Interviewer: The target is an autotransporter-associated beta strand repeat-containing protein from Salmonella enterica: STLELNTGGDFDNAISGSGQVVKSGDKTLTLSGSNTYTGGTTISGGTLVASNVEALGTGDVTDDAVLELNTGG

The starting minibinder is: NLPSATMELVKYKDGTITLTATLTDKDGEEQSARIHMPINDPDMEKMMNDMMGFIKSLEKQYSSAEMKARIAKLKAKREAARAEIEALRAAQ

Co-folded model of the target and the binder:
């Protein structure tokens, strides 16, 4: 299964399950929750900001656009 | 000139569906979220909720009655989509 996102702003709820997340479009989306999805992350457009170490779950990351790691530390 | 909020359900021959929620924000930009999954996946309700969670998060970015109305319209359209999905499952 796949969740494709062409939205902006900050999303602080957790995403879980075995599916994939795809960031598309030209917007900047910030994931600030602790995410556990395992199907991987694909960034096909715009900017995805991961604001904690668990924001992209546990799968592979395919970055065809801009990934910003703002996990502080 | 575009609809302010739409929801589209497409069923594919391979037994999967897509459900796409789209709205036009106050700046005229399209915001959308889509799920693609097997029609009888037990996680359908969770995935619909995740999709709508991203749409609903736009209320923080666009705190206006117009955005709340557009999001409420999508919530109603999600209920119609849920009913259609259940009908498609029953027809299998």

Where do they meet?

Designer: Binder strand 3 pairs with the target's backbone at T2, E4 and N6, while helix 1 covers a hydrophobic patch around target L3, F11 and I15. All structures and binding effects here are computed, not measured.

Interviewer: Take these binder swaps: E to Q at position 29, K to Q at 46, and F to Y at 54. On strand 3, E29 grazes target K27. In helix 1, K46 hydrogen-bonds to target S16, and F54 packs against target L3, L5, F11, I15, L29 and L31. Is predicted affinity lower?

Designer: No, it is about the same, so the start remains the parent sequence. Q46 still bonds to S16, but Y54 only brushes T7 and F11. The contacts don't explain why that lost packing is tolerated.

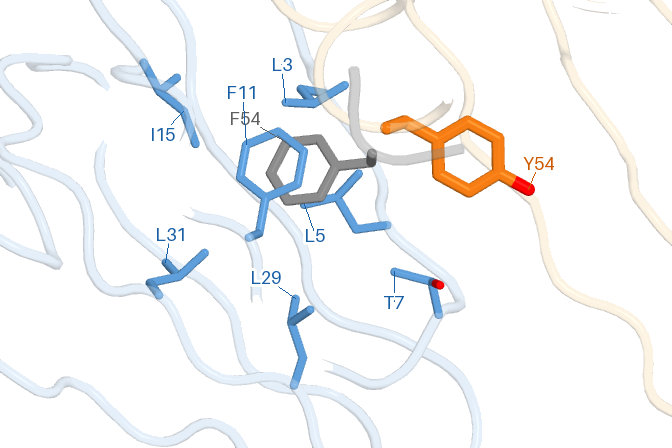
F to Y at 54 (old side chain gray, new orange), with target L3, L5, F11 and I15 in blue. Dashes in these pictures mark polar contacts in a single prediction; some don't hold up in repeat predictions, and the text doesn't count them.

Interviewer: Strand residue I35 lightly touches target T2 and L3, and helix residue S57 grazes target D10 and F11. Do I to L at 35 and S to M at 57 raise, lower or preserve binding?

Designer: They raise it in the prediction, making this the parent sequence. L35 changes little, but M57 packs against target T7 through F11 and L29. Its long, flexible side chain probably fills space that serine leaves empty, although F54 loses its packing on L3 and L5.

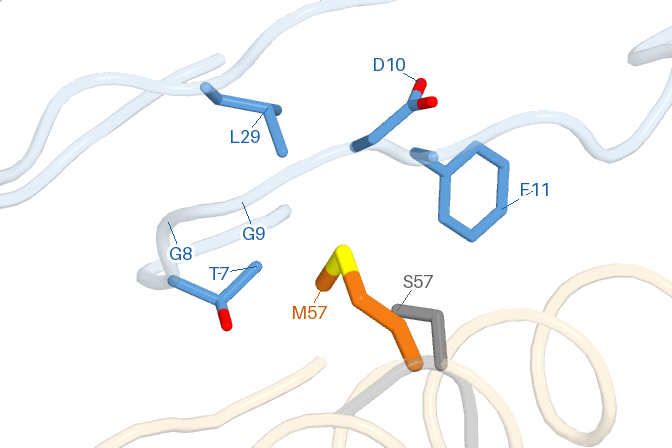
S to M at 57, with target T7 through F11 and L29.

Interviewer: E29 now forms a salt bridge with target K27, and helix residue N49 hydrogen-bonds to target N13. Briefly: E to R at 29, N to Q at 49, and binding?

Designer: No real predicted effect. R29 has no lasting contact and Q49 only skims N13, suggesting both interactions are dispensable.

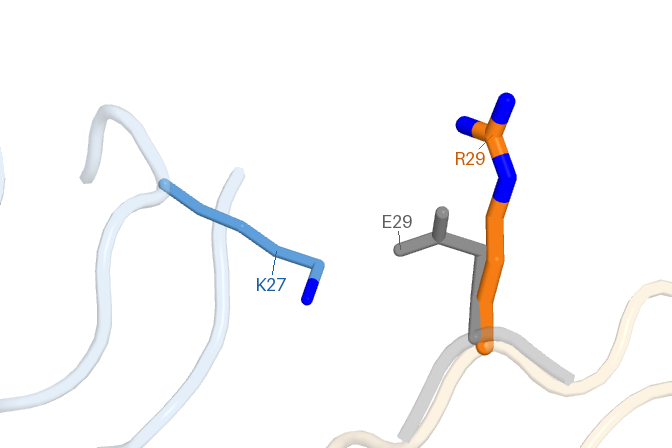
E to R at 29, with target K27.

Interviewer: Helix residue Q61 bonds to the backbone of target G8. With E to T at 29 and Q to S at 61, does the variant retain less affinity?

Designer: No, it is predicted to retain about the same. T29 hardly reaches K27 and the short S61 loses contact. Water may compete for such polar bonds, limiting their worth.

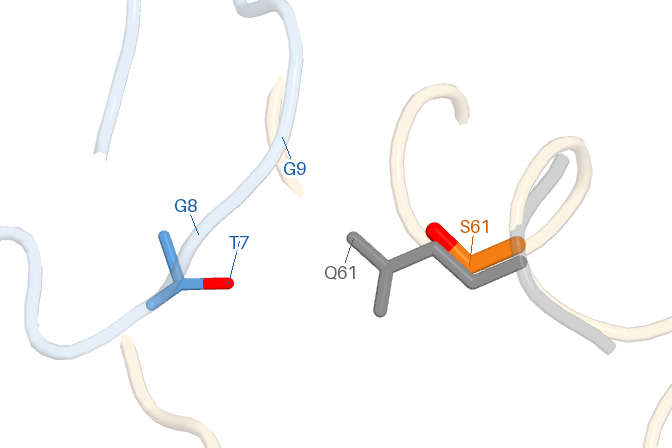
Q to S at 61, with target T7, G8 and G9.

Interviewer: Consider D to N at 50, R to K at 82, and A to Q at 91. D50, in helix 1, packs against target L3 and I15 and bonds to N13; the others sit in helix 2, off the interface. Up, down or preserved?

Designer: Modelled binding is preserved. N50 keeps the packing and bonds to the target's S16 backbone instead, apparently an even trade.

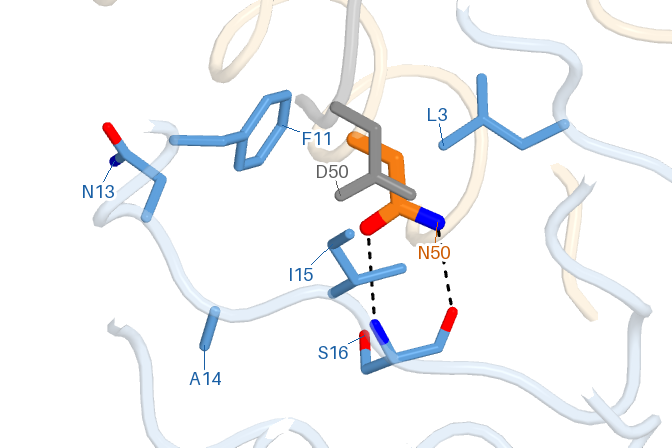
D to N at 50, with target L3, N13, I15 and S16.

Interviewer: Helix residue M47 packs against target T2 and L3, and M57 against the T7 to F11 loop. What about E to Q at 29, M to S at 47, and M to I at 57?

Designer: Little predicted effect. Q29 hydrogen-bonds to K27, S47 loses contact, and I57 still packs against D10 and F11. That smaller hydrophobic contact may suffice here.

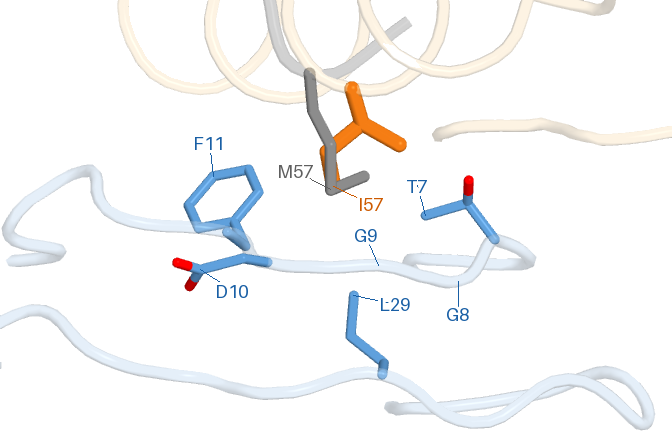
M to I at 57, with target D10, F11 and L29.

Interviewer: Loop residue D41 grazes target S1, and K46 rests against target S16. Do D to Q at 41 and K to S at 46 cost affinity?

Designer: No, computed affinity holds. Q41 still grazes S1, and S46 hydrogen-bonds to S16. Binder D43 loses its bonds to target S18, so this polar edge seems forgiving.

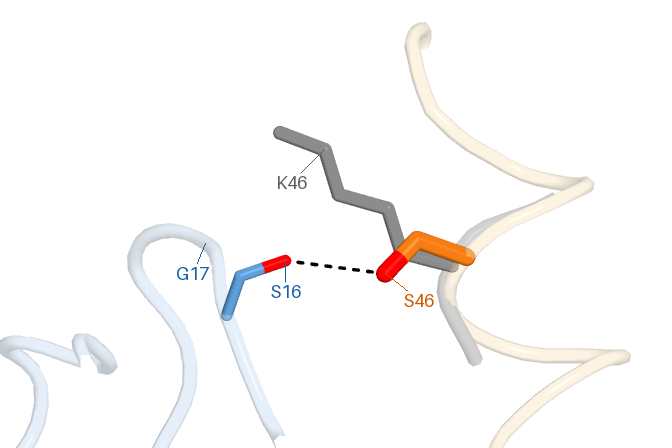
K to S at 46, with target S16 and G17.

Interviewer: Strand residue A33 brushes target E4 and L5, and helix residue G53 brushes target F11 and N13. Which way does binding go with A to G at 33 and G to P at 53?

Designer: The prediction drops sharply. P53 presses on F11, while binder M47 and D50 lose their packing on target L3. Proline lacks a backbone NH and may distort the helix, though the swaps aren't separated.

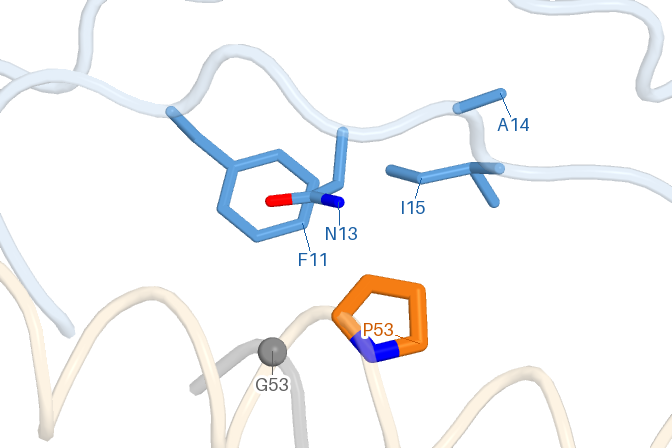
G to P at 53, with target F11, N13, A14 and I15.

Interviewer: E29 pairs with target K27, and L35 skims target T2 and L3. Briefly: E to Y at 29 with L to I at 35?

Designer: Essentially no predicted effect. Y29 packs against K27, and I35 behaves like leucine. This suggests that M57 drove the earlier gain.

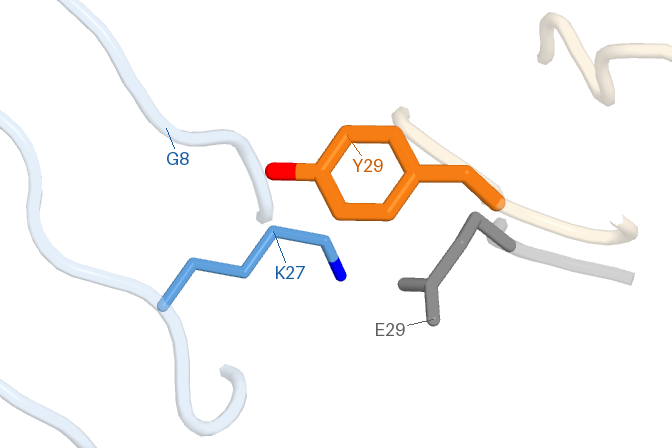
E to Y at 29, with target G8 and K27.

Interviewer: Take L to I at 35, M to E at 47, and M to S at 57, replacing the methionines on target L3 and F11. Does that retain less affinity?

Designer: Yes, less is predicted. E47 bonds to target S1, and S57 barely reaches D10 and F11. Lost packing at 57 is a likely cause, though the new charge at 47 may contribute.

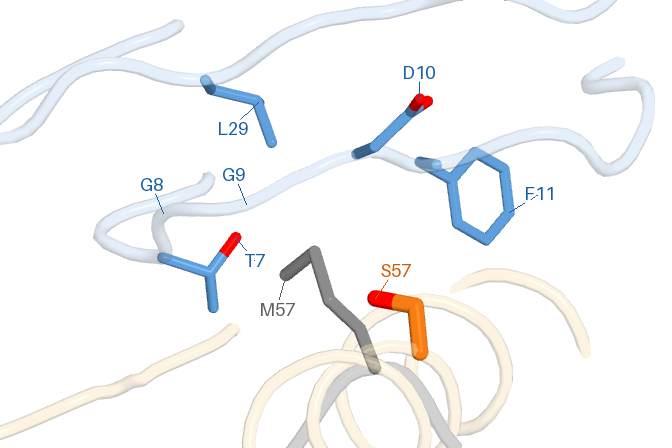
M to S at 57, with target T7 through F11 and L29.

Interviewer: L35 lies near target L3, and loop residue D43 bonds to target S18's side chain and backbone. Do L to A at 35 and D to M at 43 raise, lower or preserve binding?

Designer: They lower predicted binding. M43 makes no lasting contact, and D50 loses target N13 and I15. The S18 bonds have vanished harmlessly before, so a shifted helix or the smaller A35 may matter more.

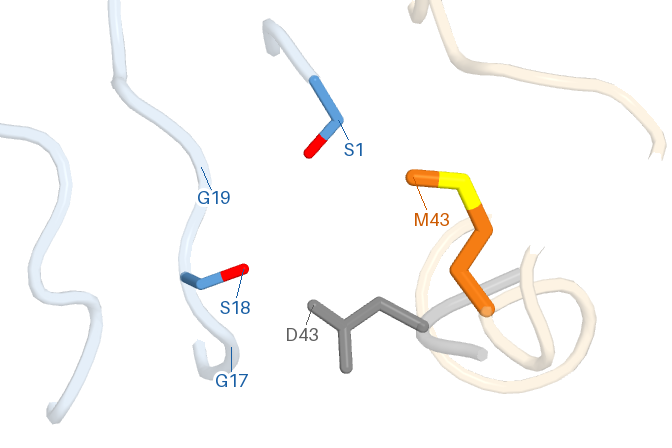
D to M at 43, with target G17 and S18.

Interviewer: Strand residue Q31 touches target T7, G8 and K27, while D41 and G53 make only glancing contacts. What about Q to N at 31, D to E at 41, and G to K at 53?

Designer: They impair modelled binding. N31 keeps only T7, and E41 bonds to S1. K53 gains target F11, N13 and A14, but its bulk may crowd the interface.

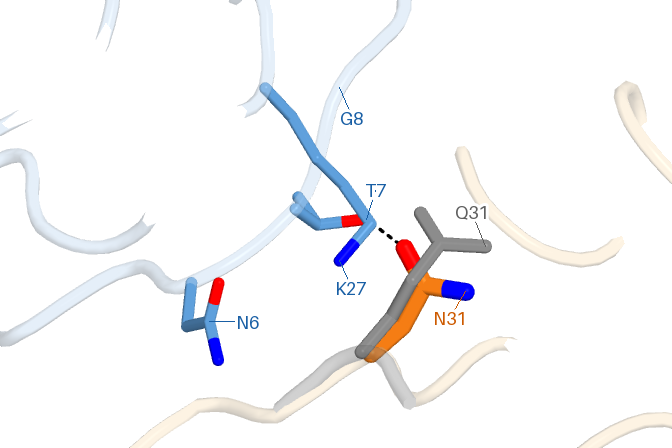
Q to N at 31, with target T7, G8 and K27.

Interviewer: D43 bonds to target S18, and G53 faces target F11. Is affinity lower with D to S at 43 and G to V at 53?

Designer: Yes, far lower in the prediction. S43 loses contact and V53 packs on F11, while M47 loses target L3 and D50 loses N13 and I15. Branched valine may wedge the helix away.

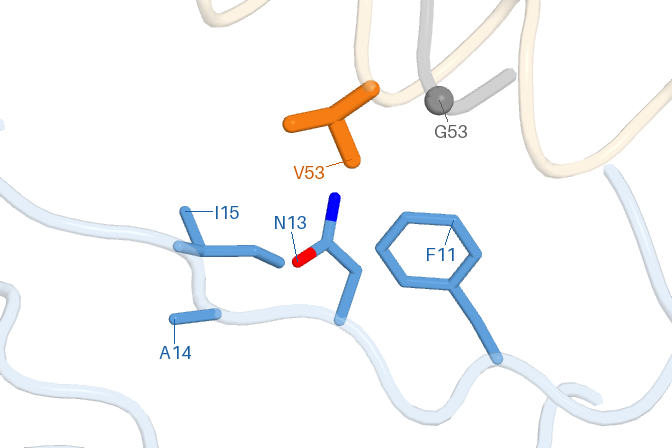
G to V at 53, with target F11, N13 and I15.

Interviewer: M47 packs against target T2 and L3, and F54 now against target T7. Which way with M to I at 47 and F to I at 54?

Designer: Predicted binding falls. I47 only grazes S1, and although I54 packs against L5 and F11, D50 loses L3 and N13. Branched side chains may seat this helix poorly.

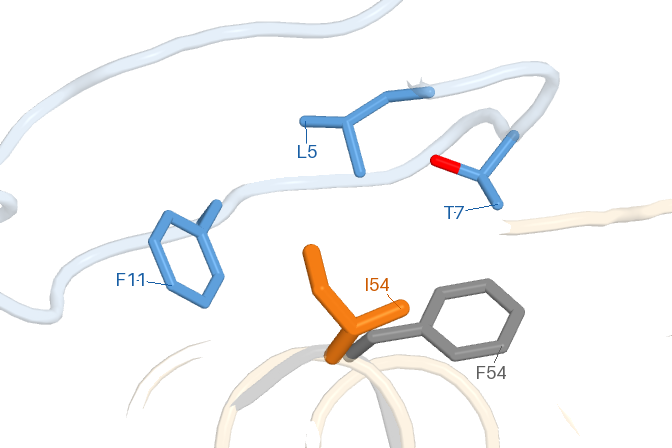
F to I at 54, with target L5, T7 and F11.

Interviewer: V10, on strand 1, is off the interface, and D50 touches target L3, N13 and I15. Briefly: V to T at 10 with D to N at 50?

Designer: No real predicted effect. N50 again trades N13 for the S16 backbone, probably because its amide can donate a hydrogen bond.

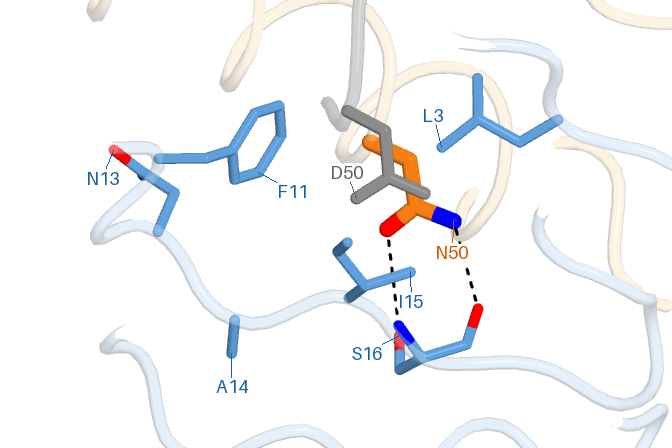
D to N at 50, with target N13, I15 and S16.

Interviewer: Consider A to G at 33, beside target E4 and L5; D to N at 50, against target L3 and I15; and K to E at 73, off the interface in helix 2. Is less affinity retained?

Designer: No, more is predicted, and this becomes the parent sequence. N50 bonds to S16, F54 regains L5, and binder K60 bonds to target D10. G33 may allow closer seating, but no swap can take the credit, and N50 has brought no gain elsewhere.

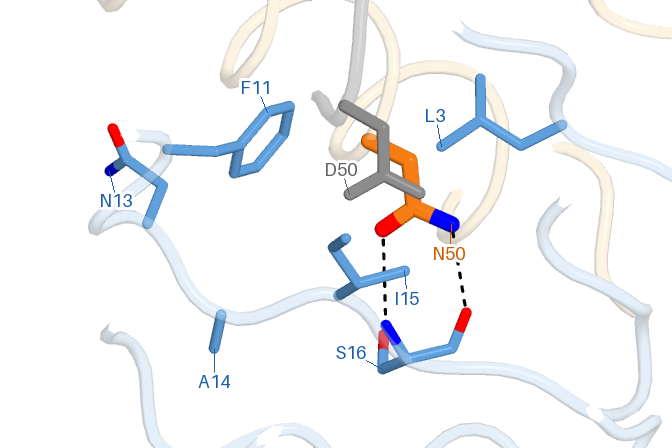
D to N at 50, with target L3, I15 and S16.

Interviewer: Strand residue S32 pairs with target N6, N50 holds target I15 and S16, and M57 covers target T7, D10, F11 and L29. Up, down or preserved with S to N at 32, N to D at 50, and M to I at 57?

Designer: Modelled binding goes down. N32 keeps the pairing, but D50 loses I15 and S16, and I57 loses L29. Both D50 and I57 were tolerated earlier, so N32 or the combination may be responsible.

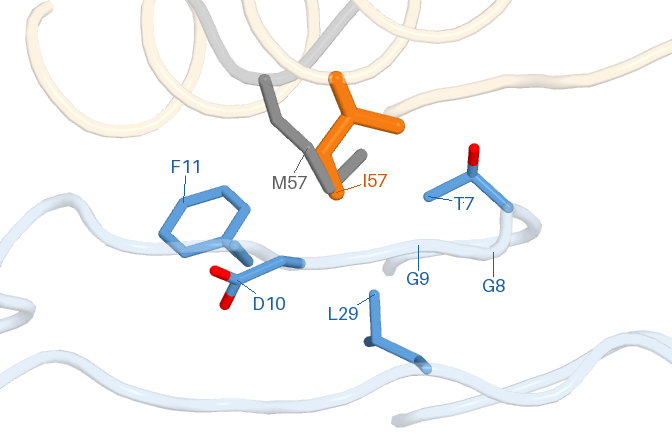
M to I at 57, with target T7, D10, F11 and L29.

Interviewer: L35 and M47 both pack against target L3, and helix residue L58 grazes target T7. What about L to V at 35, M to A at 47, and L to E at 58?

Designer: They greatly impair predicted binding. V35 barely reaches L3, A47 loses contact, and E58 bonds to T7. Uncovering L3 from both sides, or adding charge near the hydrophobic patch, could explain it.

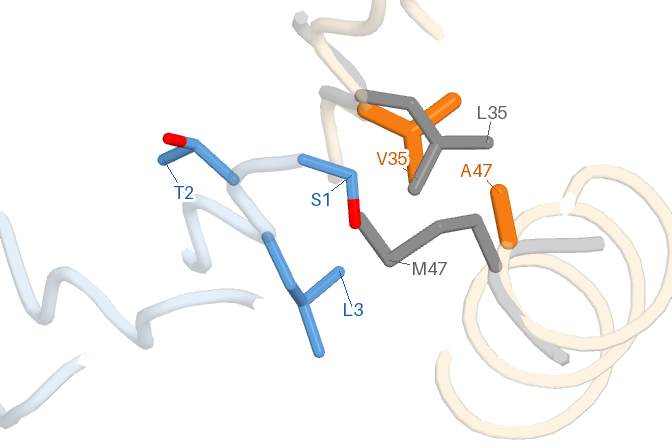
M to A at 47 and L to V at 35, with target S1, T2 and L3.

Interviewer: Which design is best overall?

Designer: The parent sequence carrying G33, L35, N50, M57 and E73, predicted to bind far better than the start: NLPSATMELVKYKDGTITLTATLTDKDGEEQSGRLHMPINDPDMEKMMNNMMGFIKMLEKQYSSAEMKARIAELKAKREAARAEIEALRAAQ

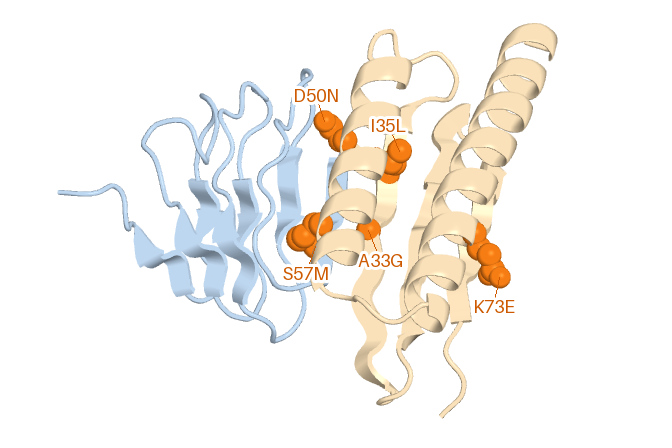
The final complex, target pale blue and binder pale orange, with changed side chains as orange spheres.

Interviewer: What does this target want from a binder?

Designer: The predictions favor a strand pairing through binder positions 32, 34 and 36, beside a closely seated helix. They favor methionine at 57 over target F11, an aromatic at 54, glycine at 53, and leucine or isoleucine at 35. M47 covers target L3, though serine is tolerated in one variant. N50 suits target I15 and S16, at least alongside G33 and E73. Polar positions 29, 46, 49 and 61 are forgiving. Judging from combined swaps, the predictions argue against bulk or proline at 53, serine at 57, replacing D43, shrinking 35 and 47 together, and charge at 58.